# Shaping a minibinder against carbon monoxide dehydrogenase

The target is a carbon monoxide dehydrogenase sequence from Nocardioidaceae, possibly a single domain: MRFQGERQVQAPATRVWAALHDRDVLREIITGCEDMRPLTGGVYAATLAARVGPMADSYRGTFSITDVRDGSDLRVRVEAKGRCGRLSVDLRVRLLDTPGHCSTTLRYDAEATVGGLVSRLGRAALTVAGGHFTGCFFRDLDRALRHEVSVGTPSLAV

The starting design is a 63-residue minibinder: MRELLKEYINEETGQKVEFFKEDGKYYVTIYNKNGKPYTFPIKKEDFEEYPEEFAEILFFLFQ

This is the structural model for those sequences.
């Protein structure tokens, strides 16, 4: 299933690009990320967690970031597996500068595949879930880019 | 008329999942701590066999 659209972020493209390559920023803005460590060649091992009462589940997998065009185009590939299912995502992102360097449009195009019990949730629910993840990601990214140093996080000033 | 069938609470995140029946059809709603709720149809068989698993999936996907 496919997710595509555009979002405007209130930061110059250079700051957006840097944030998307900053491991500490990515860990903070990726929902549920508990563990993220580098492997070889721009690949990361990651754990995403959710808990239900005495039950605990996590999705473990890898993601990779590939710069297709330095400063403007990147590709993210995710493969994750948990007790209730599997997730595969192929995401392409393009940064489009806005005149005056006040904001950046992120154009995104993602193809997602789910398996196991997750796939039985149905297309409507998965579409809404994808929209929710996207909304949370961009809200948290925008917050990180406008971040004041309230907890010792490095400044992303440009 | 809505009949509440089962409820799950993720105390670590403040999320809640409610399974309910309305007009002979089965539904699930996910409530985030500070977000709007989302409601989806679910098959009776999936609710009967996998209620904990679907709640866990929704907690993960909507966290």
């Amino acid at each position: 299933m496919r997710f595509q659209g555009e979002r405007q972020v209130q930061a110059p493209a250079t700051r957006v690009w840097a944030a998307l390559h900053d491991r500490d920023v990515l860990r903070e803005i990726i929902t549920g990320c508990e563990d993220m460590r580098p492997l070889t060649g721009g690949v990361y091992a990651a754990t995403l967690a959710a808990r239900v009462g005495p039950m605990a589940d996590s999705y473990r997998g890898t993601f990779s970031i590939t710069d297709v065009r330095d400063g403007s185009d990147l590709r993210v590939r995710v493969e994750a597996k948990g007790r209730c299912g599997r997730l595969s995502v192929d995401l392409r992102v393009r940064l489009l500068d806005t005149p005056g360097h006040c904001s950046t449009t992120l154009r995104y195009d993602a193809e997602a595949t789910v398996g196991g019990l997750v796939s039985r949730l149905g297309r409507a629910a998965l579409t809404v879930a994808g929209g929710h993840f996207t909304g949370c990601f961009f809200r948290d990214l925008d917050r990180a880019l406008r971040h004041e140093v309230s907890v010792g996080t490095p400044s992303l000033a440009v | 008329m809505r009949e509440l069938l089962k409820e799950y609470i993720n105390e670590e995140t403040g999320q809640k999942v409610e399974f309910f029946k309305e007009d002979g059809k089965y539904y699930v709603t996910i409530y985030n701590k500070n977000g709007k709720p989302y409601t989806f149809p679910i098959k009776k068989e999936d609710f009967e066999e996998y209620p904990e698993e679907f709640a866990e999936i929704l907690f993960f996907l909507f966290q």

The site combines a largely hydrophobic helical surface, from target Leu117 to Cys136, with strands carrying Leu48 to Val52, Asp57 and Tyr59. All structures and binding outcomes here are computed, not measured. Every change is to the binder, and each mutant is compared with the parent sequence, the best design so far.

## 1. F59V+F62Y+Q63H

Binder Phe59 rests on target Val52, Phe62 on Val128, Ala129 and His132, and Gln63 on Thr31. The triple change is predicted to weaken binding sharply. No reliable pose emerges, and the blame cannot be divided.

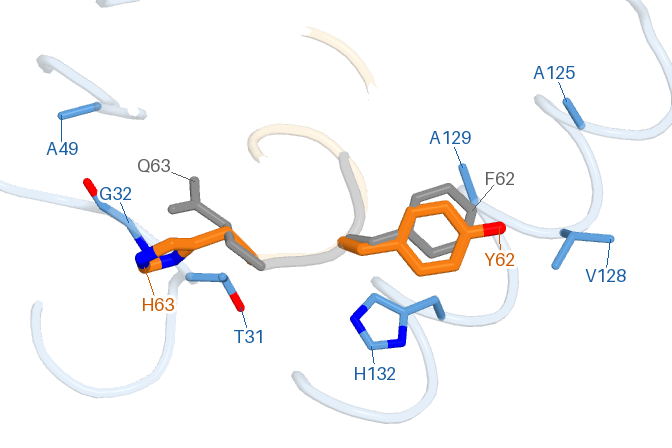
F62Y and Q63H overlaid on the parent's pose near target Thr31, Val128 and His132, with old side chains gray, new ones orange and target residues blue. These views use one predicted model apiece and draw its polar contacts as dashes; a bond that most other predictions lack is treated as absent in the text.

## 2. D46I

Binder Asp46 forms a salt bridge with target Arg120. Predicted binding falls after D46I, and the placement becomes uncertain. Isoleucine cannot pair with a positive charge, which probably explains the loss.

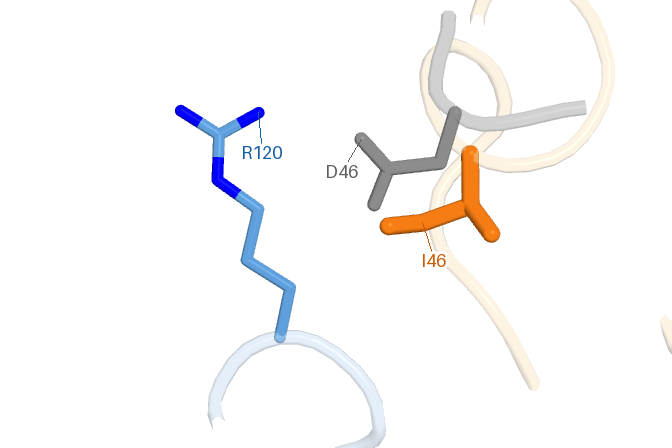
D46I beside target Arg120.

## 3. E56R

Binder Glu56 touches target Val52 and pairs with Arg83, but sits close to the like-charged Asp57. The mutant's modelled hold is firmer, making it the new parent. Arg56 forms a salt bridge with Asp57 and a hydrogen bond to the Met55 backbone. Turning repulsion into attraction seems to outweigh losing the Arg83 pairing.

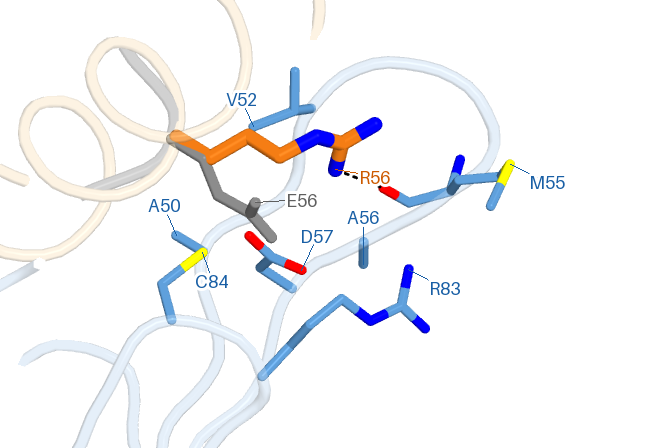
E56R among target Met55, Asp57 and Arg83.

## 4. R56A+L61E+Q63L

Binder Arg56 pairs with target Asp57, Leu61 touches Ala129, and Gln63 hydrogen-bonds to the Ala49 backbone. These changes make the binder far less sticky in the prediction, with no dependable pose. Losing polar partners and putting a charge on a nonpolar patch could both contribute.

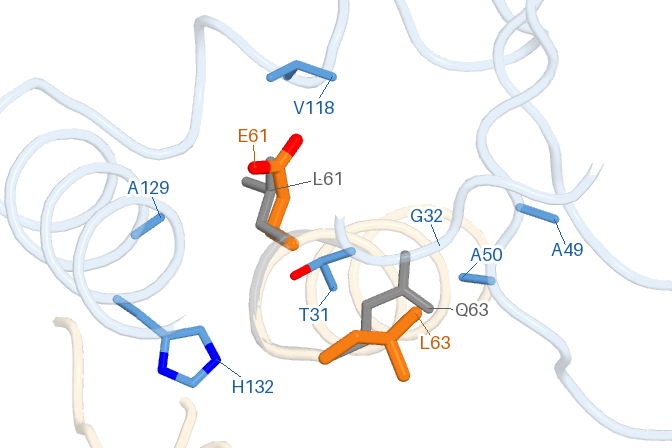
Q63L and L61E overlaid on the parent's pose near target Ala49, Ala129 and His132.

## 5. N32E+I57A

Binder Asn32 only grazes target His132, while Ile57 nestles among Cys84, Leu117, Val118 and Leu121. The pair is predicted to weaken binding greatly, and the pose is unresolved. Alanine may leave that hydrophobic pocket underfilled, though it is not tested alone.

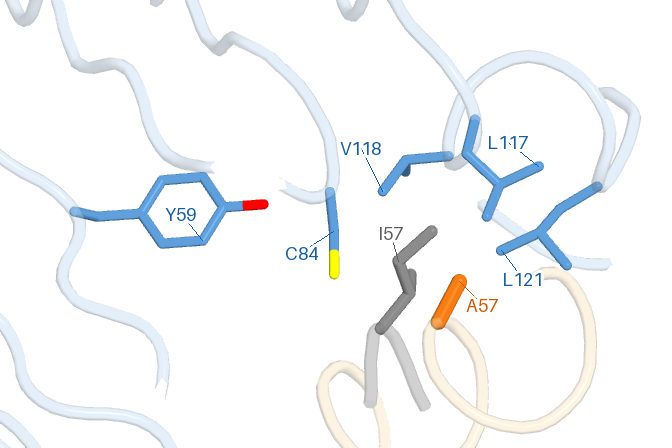
I57A among target Cys84, Leu117, Val118 and Leu121.

## 6. Y50N+E53L+F60Y

Binder Tyr50 and Glu53 both touch target Leu117, with Glu53 also reaching Cys84. Phe60 lies against Leu48, Ala49, Ala50 and Tyr59. Expected binding drops steeply, and no trustworthy pose remains to show which change matters.

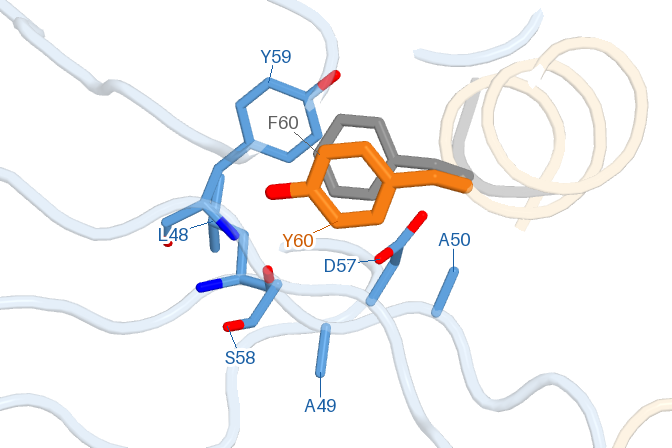
F60Y overlaid on the parent's pose near target Leu48, Ala50 and Tyr59.

## 7. I57F

Binder Ile57 occupies the pocket beside target Val118 and Leu121. With phenylalanine, the modelled hold is much looser and the pose uncertain. The ring is hydrophobic too, so its bulk or flat shape is the likely problem.

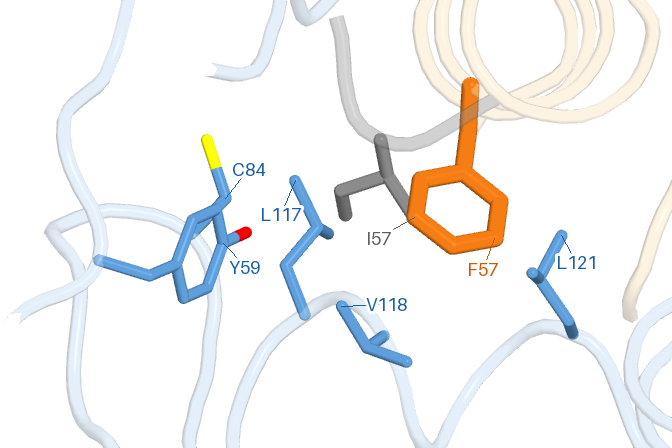
I57F near target Cys84, Val118 and Leu121.

## 8. E53Y+R56I

Binder Glu53 lies against target Cys84 and Leu117, and Arg56 pairs with Asp57. The mutant is predicted to be less sticky. Tyr53 keeps its neighbours and adds Met55, while Ile56 touches Val52 and Met55. This packing apparently cannot replace the salt bridge, even with a new one between binder Glu12 and target Arg51.

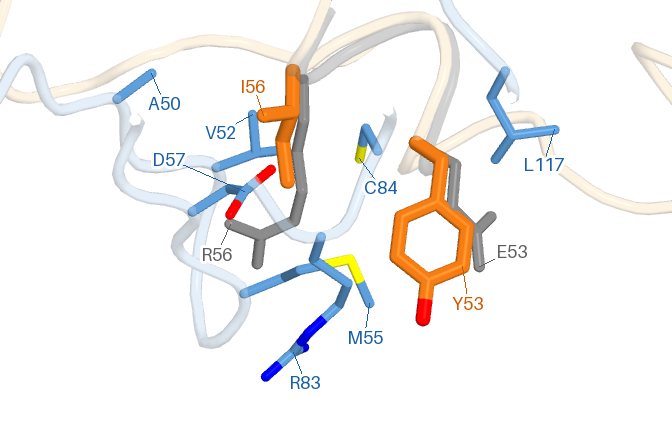
R56I and E53Y near target Val52, Met55, Asp57 and Cys84.

## 9. Y38K+E53Q+R56V

Binder Tyr38 rests on target Val128, Glu53 on Cys84 and Leu117, and Arg56 on Asp57. The combination is computed to weaken binding. Lys38 and Gln53 keep the old contacts, but Val56 reaches only Val52. The missing Asp57 salt bridge is again a suspect, although position 53 also changes in both mutants.

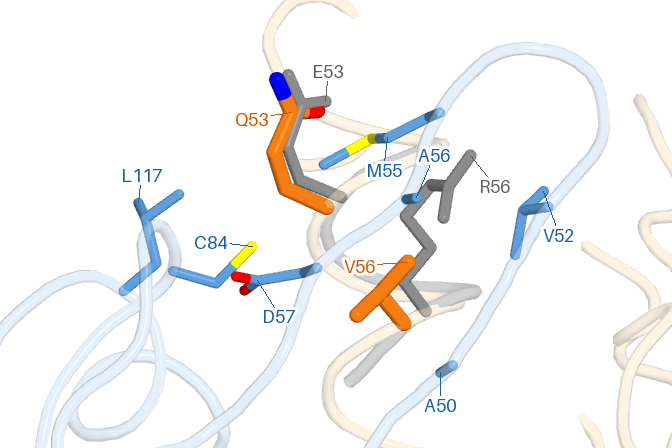
R56V and E53Q near target Val52, Asp57 and Leu117.

## 10. I57V

Binder Ile57 contacts target Cys84, Leu117, Val118 and Leu121, and valine is just one carbon smaller. Predicted binding is greatly reduced, with no credible pose. Since both smaller and larger side chains fare badly, the pocket seems to demand a close fit.

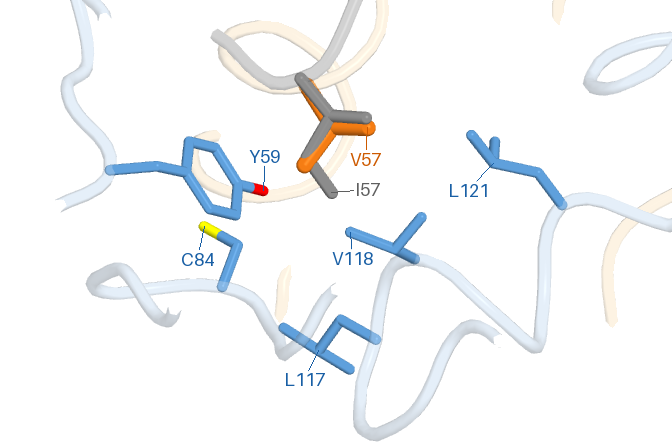
I57V among target Cys84, Leu117, Val118 and Leu121.

## 11. E12V+N32E+F54L

Binder Glu12 brushes target Arg51 and Gly53, Asn32 brushes His132, and Phe54 lies on Arg120 and Leu121. The modelled hold is firmer, and all three changes carry forward.

Val12 now sits against target Val52 and Gly53, Glu32 still only skims His132, and Leu54 keeps Leu121 alone. Binder Asp46 gains packing against Arg120. A nonpolar residue beside Val52 plausibly helps, but no change is isolated. The result also points toward I57A as the trouble in mutant 5.

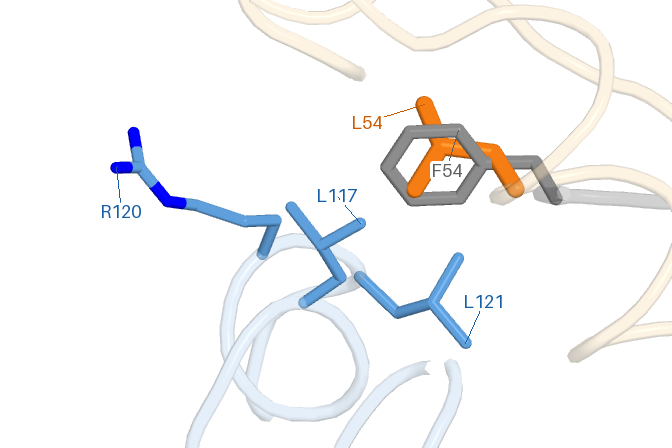
F54L beside target Leu117, Arg120 and Leu121.

## 12. E52N+L58Y

Binder Glu52 has slight contact with target Met55, and Leu58 leans on Leu121. The pair makes the binder stickier in the prediction and joins the parent sequence. Asn52 stays peripheral, while Tyr58 spans Leu121 and Ala125 as binder Leu54 loses touch with Leu121. The ring may cover this helix better, though removing the charge at 52 could also count.

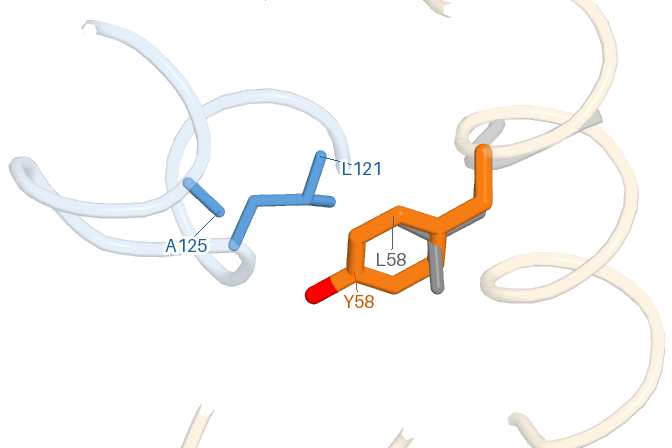
L58Y against target Leu121 and Ala125.

## 13. N10Y+F60Y+F62H

Binder Asn10 hydrogen-bonds to the backbone of target Arg51. Phe60 covers Leu48 to Ala50 and Tyr59, while Phe62 meets Val128, Ala129 and His132. These changes are predicted to weaken binding severely, leaving no convincing pose. Both rings become more polar on largely nonpolar surfaces, a possible cost alongside the loss of Asn10.

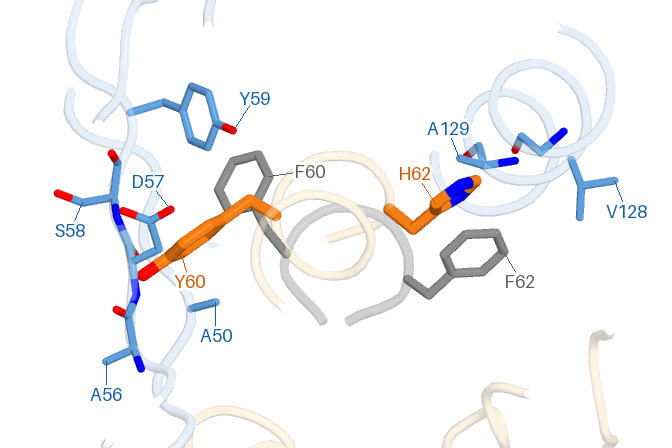
F60Y and F62H overlaid on the parent's pose near target Ala50, Tyr59, Val128 and Ala129.

## 14. F40W

Binder Phe40 covers target Ala124, Ala125 and Val128. Computed binding is much reduced after F40W. Trp40 keeps those neighbours, but binder Asn10 and Arg56 lose hydrogen bonds to the backbone of target Arg51 and Pro54. The larger ring may nudge the whole binder out of position.

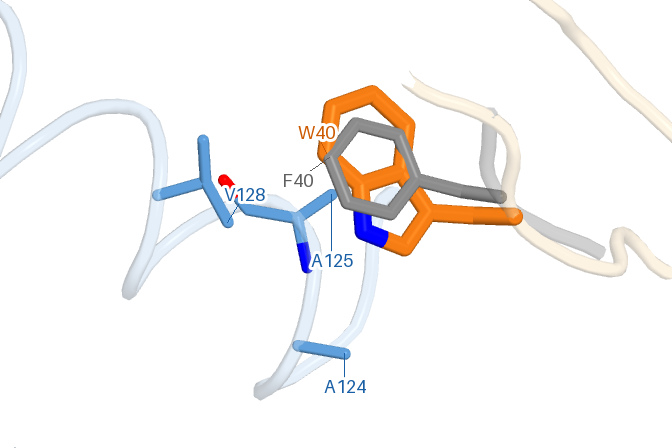
F40W against target Ala124, Ala125 and Val128.

## 15. Y50N

Binder Tyr50 rests on target Leu117. The mutant's predicted hold is far looser. Asn50 still touches Leu117, but binder Arg56 loses its hydrogen bond to target Pro54. A small amide is probably a poor cover for leucine, and this change alone could account for mutant 6.

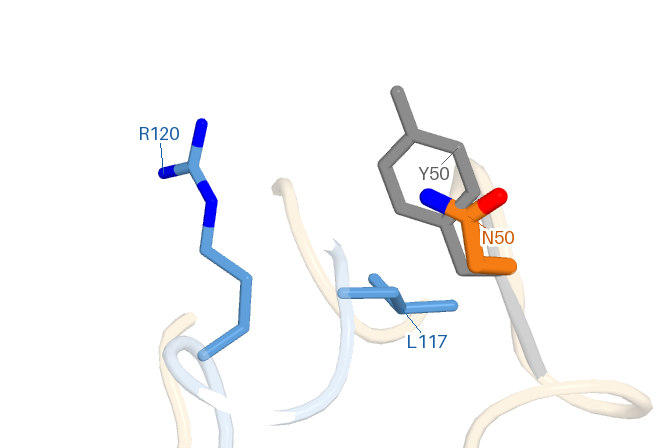
Y50N near target Leu117 and Arg120.

## 16. E53R

Binder Glu53 sits against target Cys84 and Leu117. Arginine renders the binder much less sticky in the model, with no settled pose. Glu53 has no salt bridge to the target to lose, so its contacts do not explain the drop.

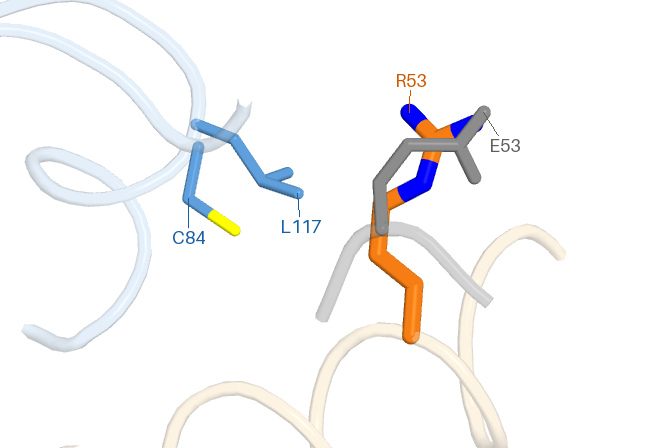
E53R beside target Cys84 and Leu117.

## 17. F40K+E53D+I57M

Binder Phe40 covers target Ala124, Ala125 and Val128, while Glu53 and Ile57 share Cys84 and Leu117. The trio is predicted to weaken binding heavily, and no pose is reliable. Each position has already proved sensitive to a single change, so any could be responsible.

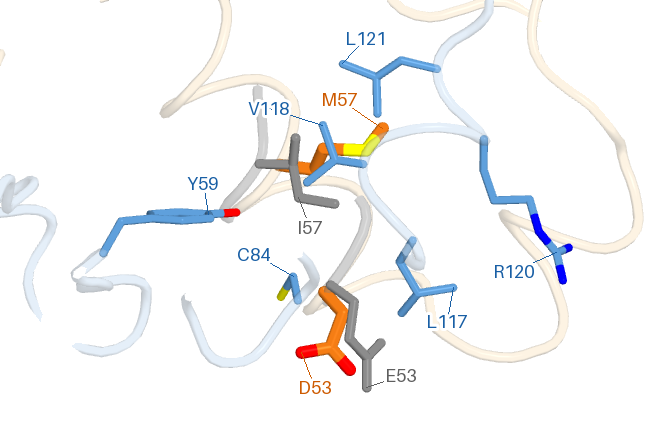
I57M and E53D overlaid on the parent's pose near target Cys84, Leu117 and Leu121.

## 18. F40H

Binder Phe40 spans target Ala124, Ala125 and Val128. Expected binding falls sharply after F40H. His40 retains only Ala125, and binder Asn10 again loses its hydrogen bond to target Arg51. Taken with the tryptophan result, this suggests the patch needs phenylalanine's size as well as its nonpolar character.

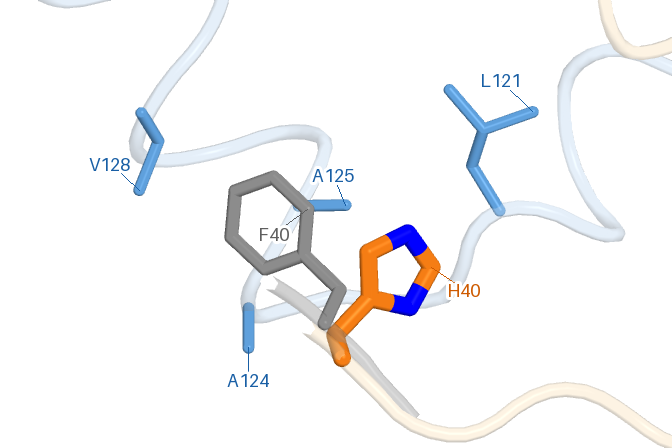
F40H near target Ala124, Ala125 and Val128.

## 19. Y38H

Binder Tyr38 lies against target Val128. With histidine, the modelled hold is firmer, and the change is kept. His38 still touches Val128. Farther away, binder Asn10 gains a hydrogen bond to the target Gly53 backbone and Val12 settles onto Arg51 and Gly53, while Arg56 loses contact with Pro54 and Met55. The smaller ring may allow better seating, but the local contact does not explain the gain.

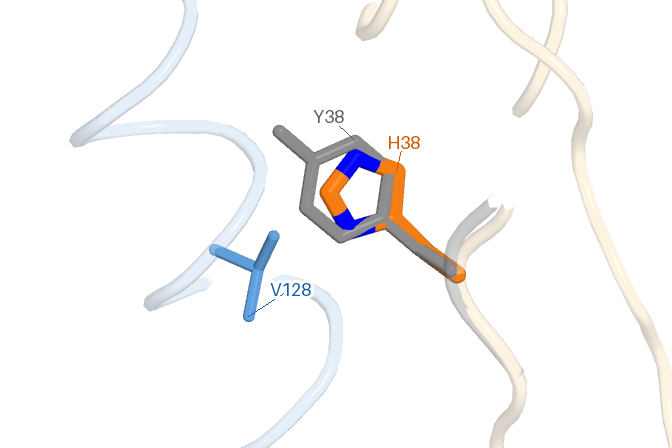
Y38H beside target Val128.

## What this target wants

Mutant 19 is the best design overall, with a confidently modelled interface and far better predicted binding than the start. It carries E12V+N32E+Y38H+E52N+F54L+E56R+L58Y: MRELLKEYINEVTGQKVEFFKEDGKYYVTIYEKNGKPHTFPIKKEDFEEYPNELARIYFFLFQ

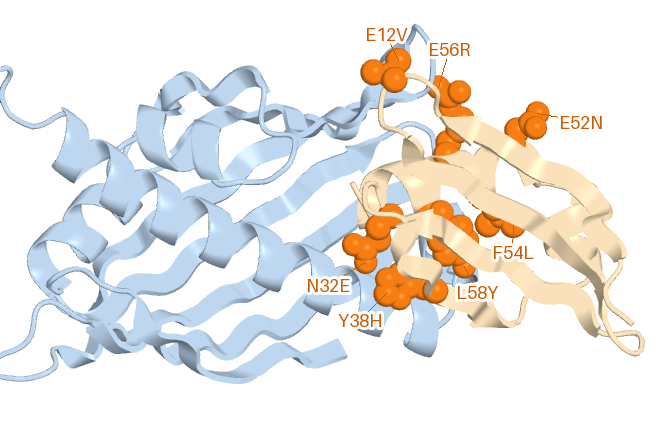
The final complex, with the target pale blue, the binder pale orange and side chains that differ from the start as orange spheres.

The predictions favor closely fitted hydrophobic side chains along the target's helical surface: binder Ile57 among Cys84, Leu117, Val118 and Leu121, Phe40 over Ala124, Ala125 and Val128, and Tyr50 on Leu117. Beside target Val128, histidine at binder position 38 is preferred to tyrosine. Binder Val12, Tyr58 and the Phe59 to Gln63 stretch also make contacts in the best design, though none is tested alone.

Around that core, the predictions favor complementary charges, with binder Arg56 facing target Asp57 and binder Asp46 facing target Arg120. They also favor keeping binder Glu53, and the best design retains Asn10's hydrogen bonds to the target backbone. They disfavor resizing binder positions 40 and 57, putting small or charged polar groups in place of the rings at 40 and 50, and trading either salt bridge for a hydrophobic side chain.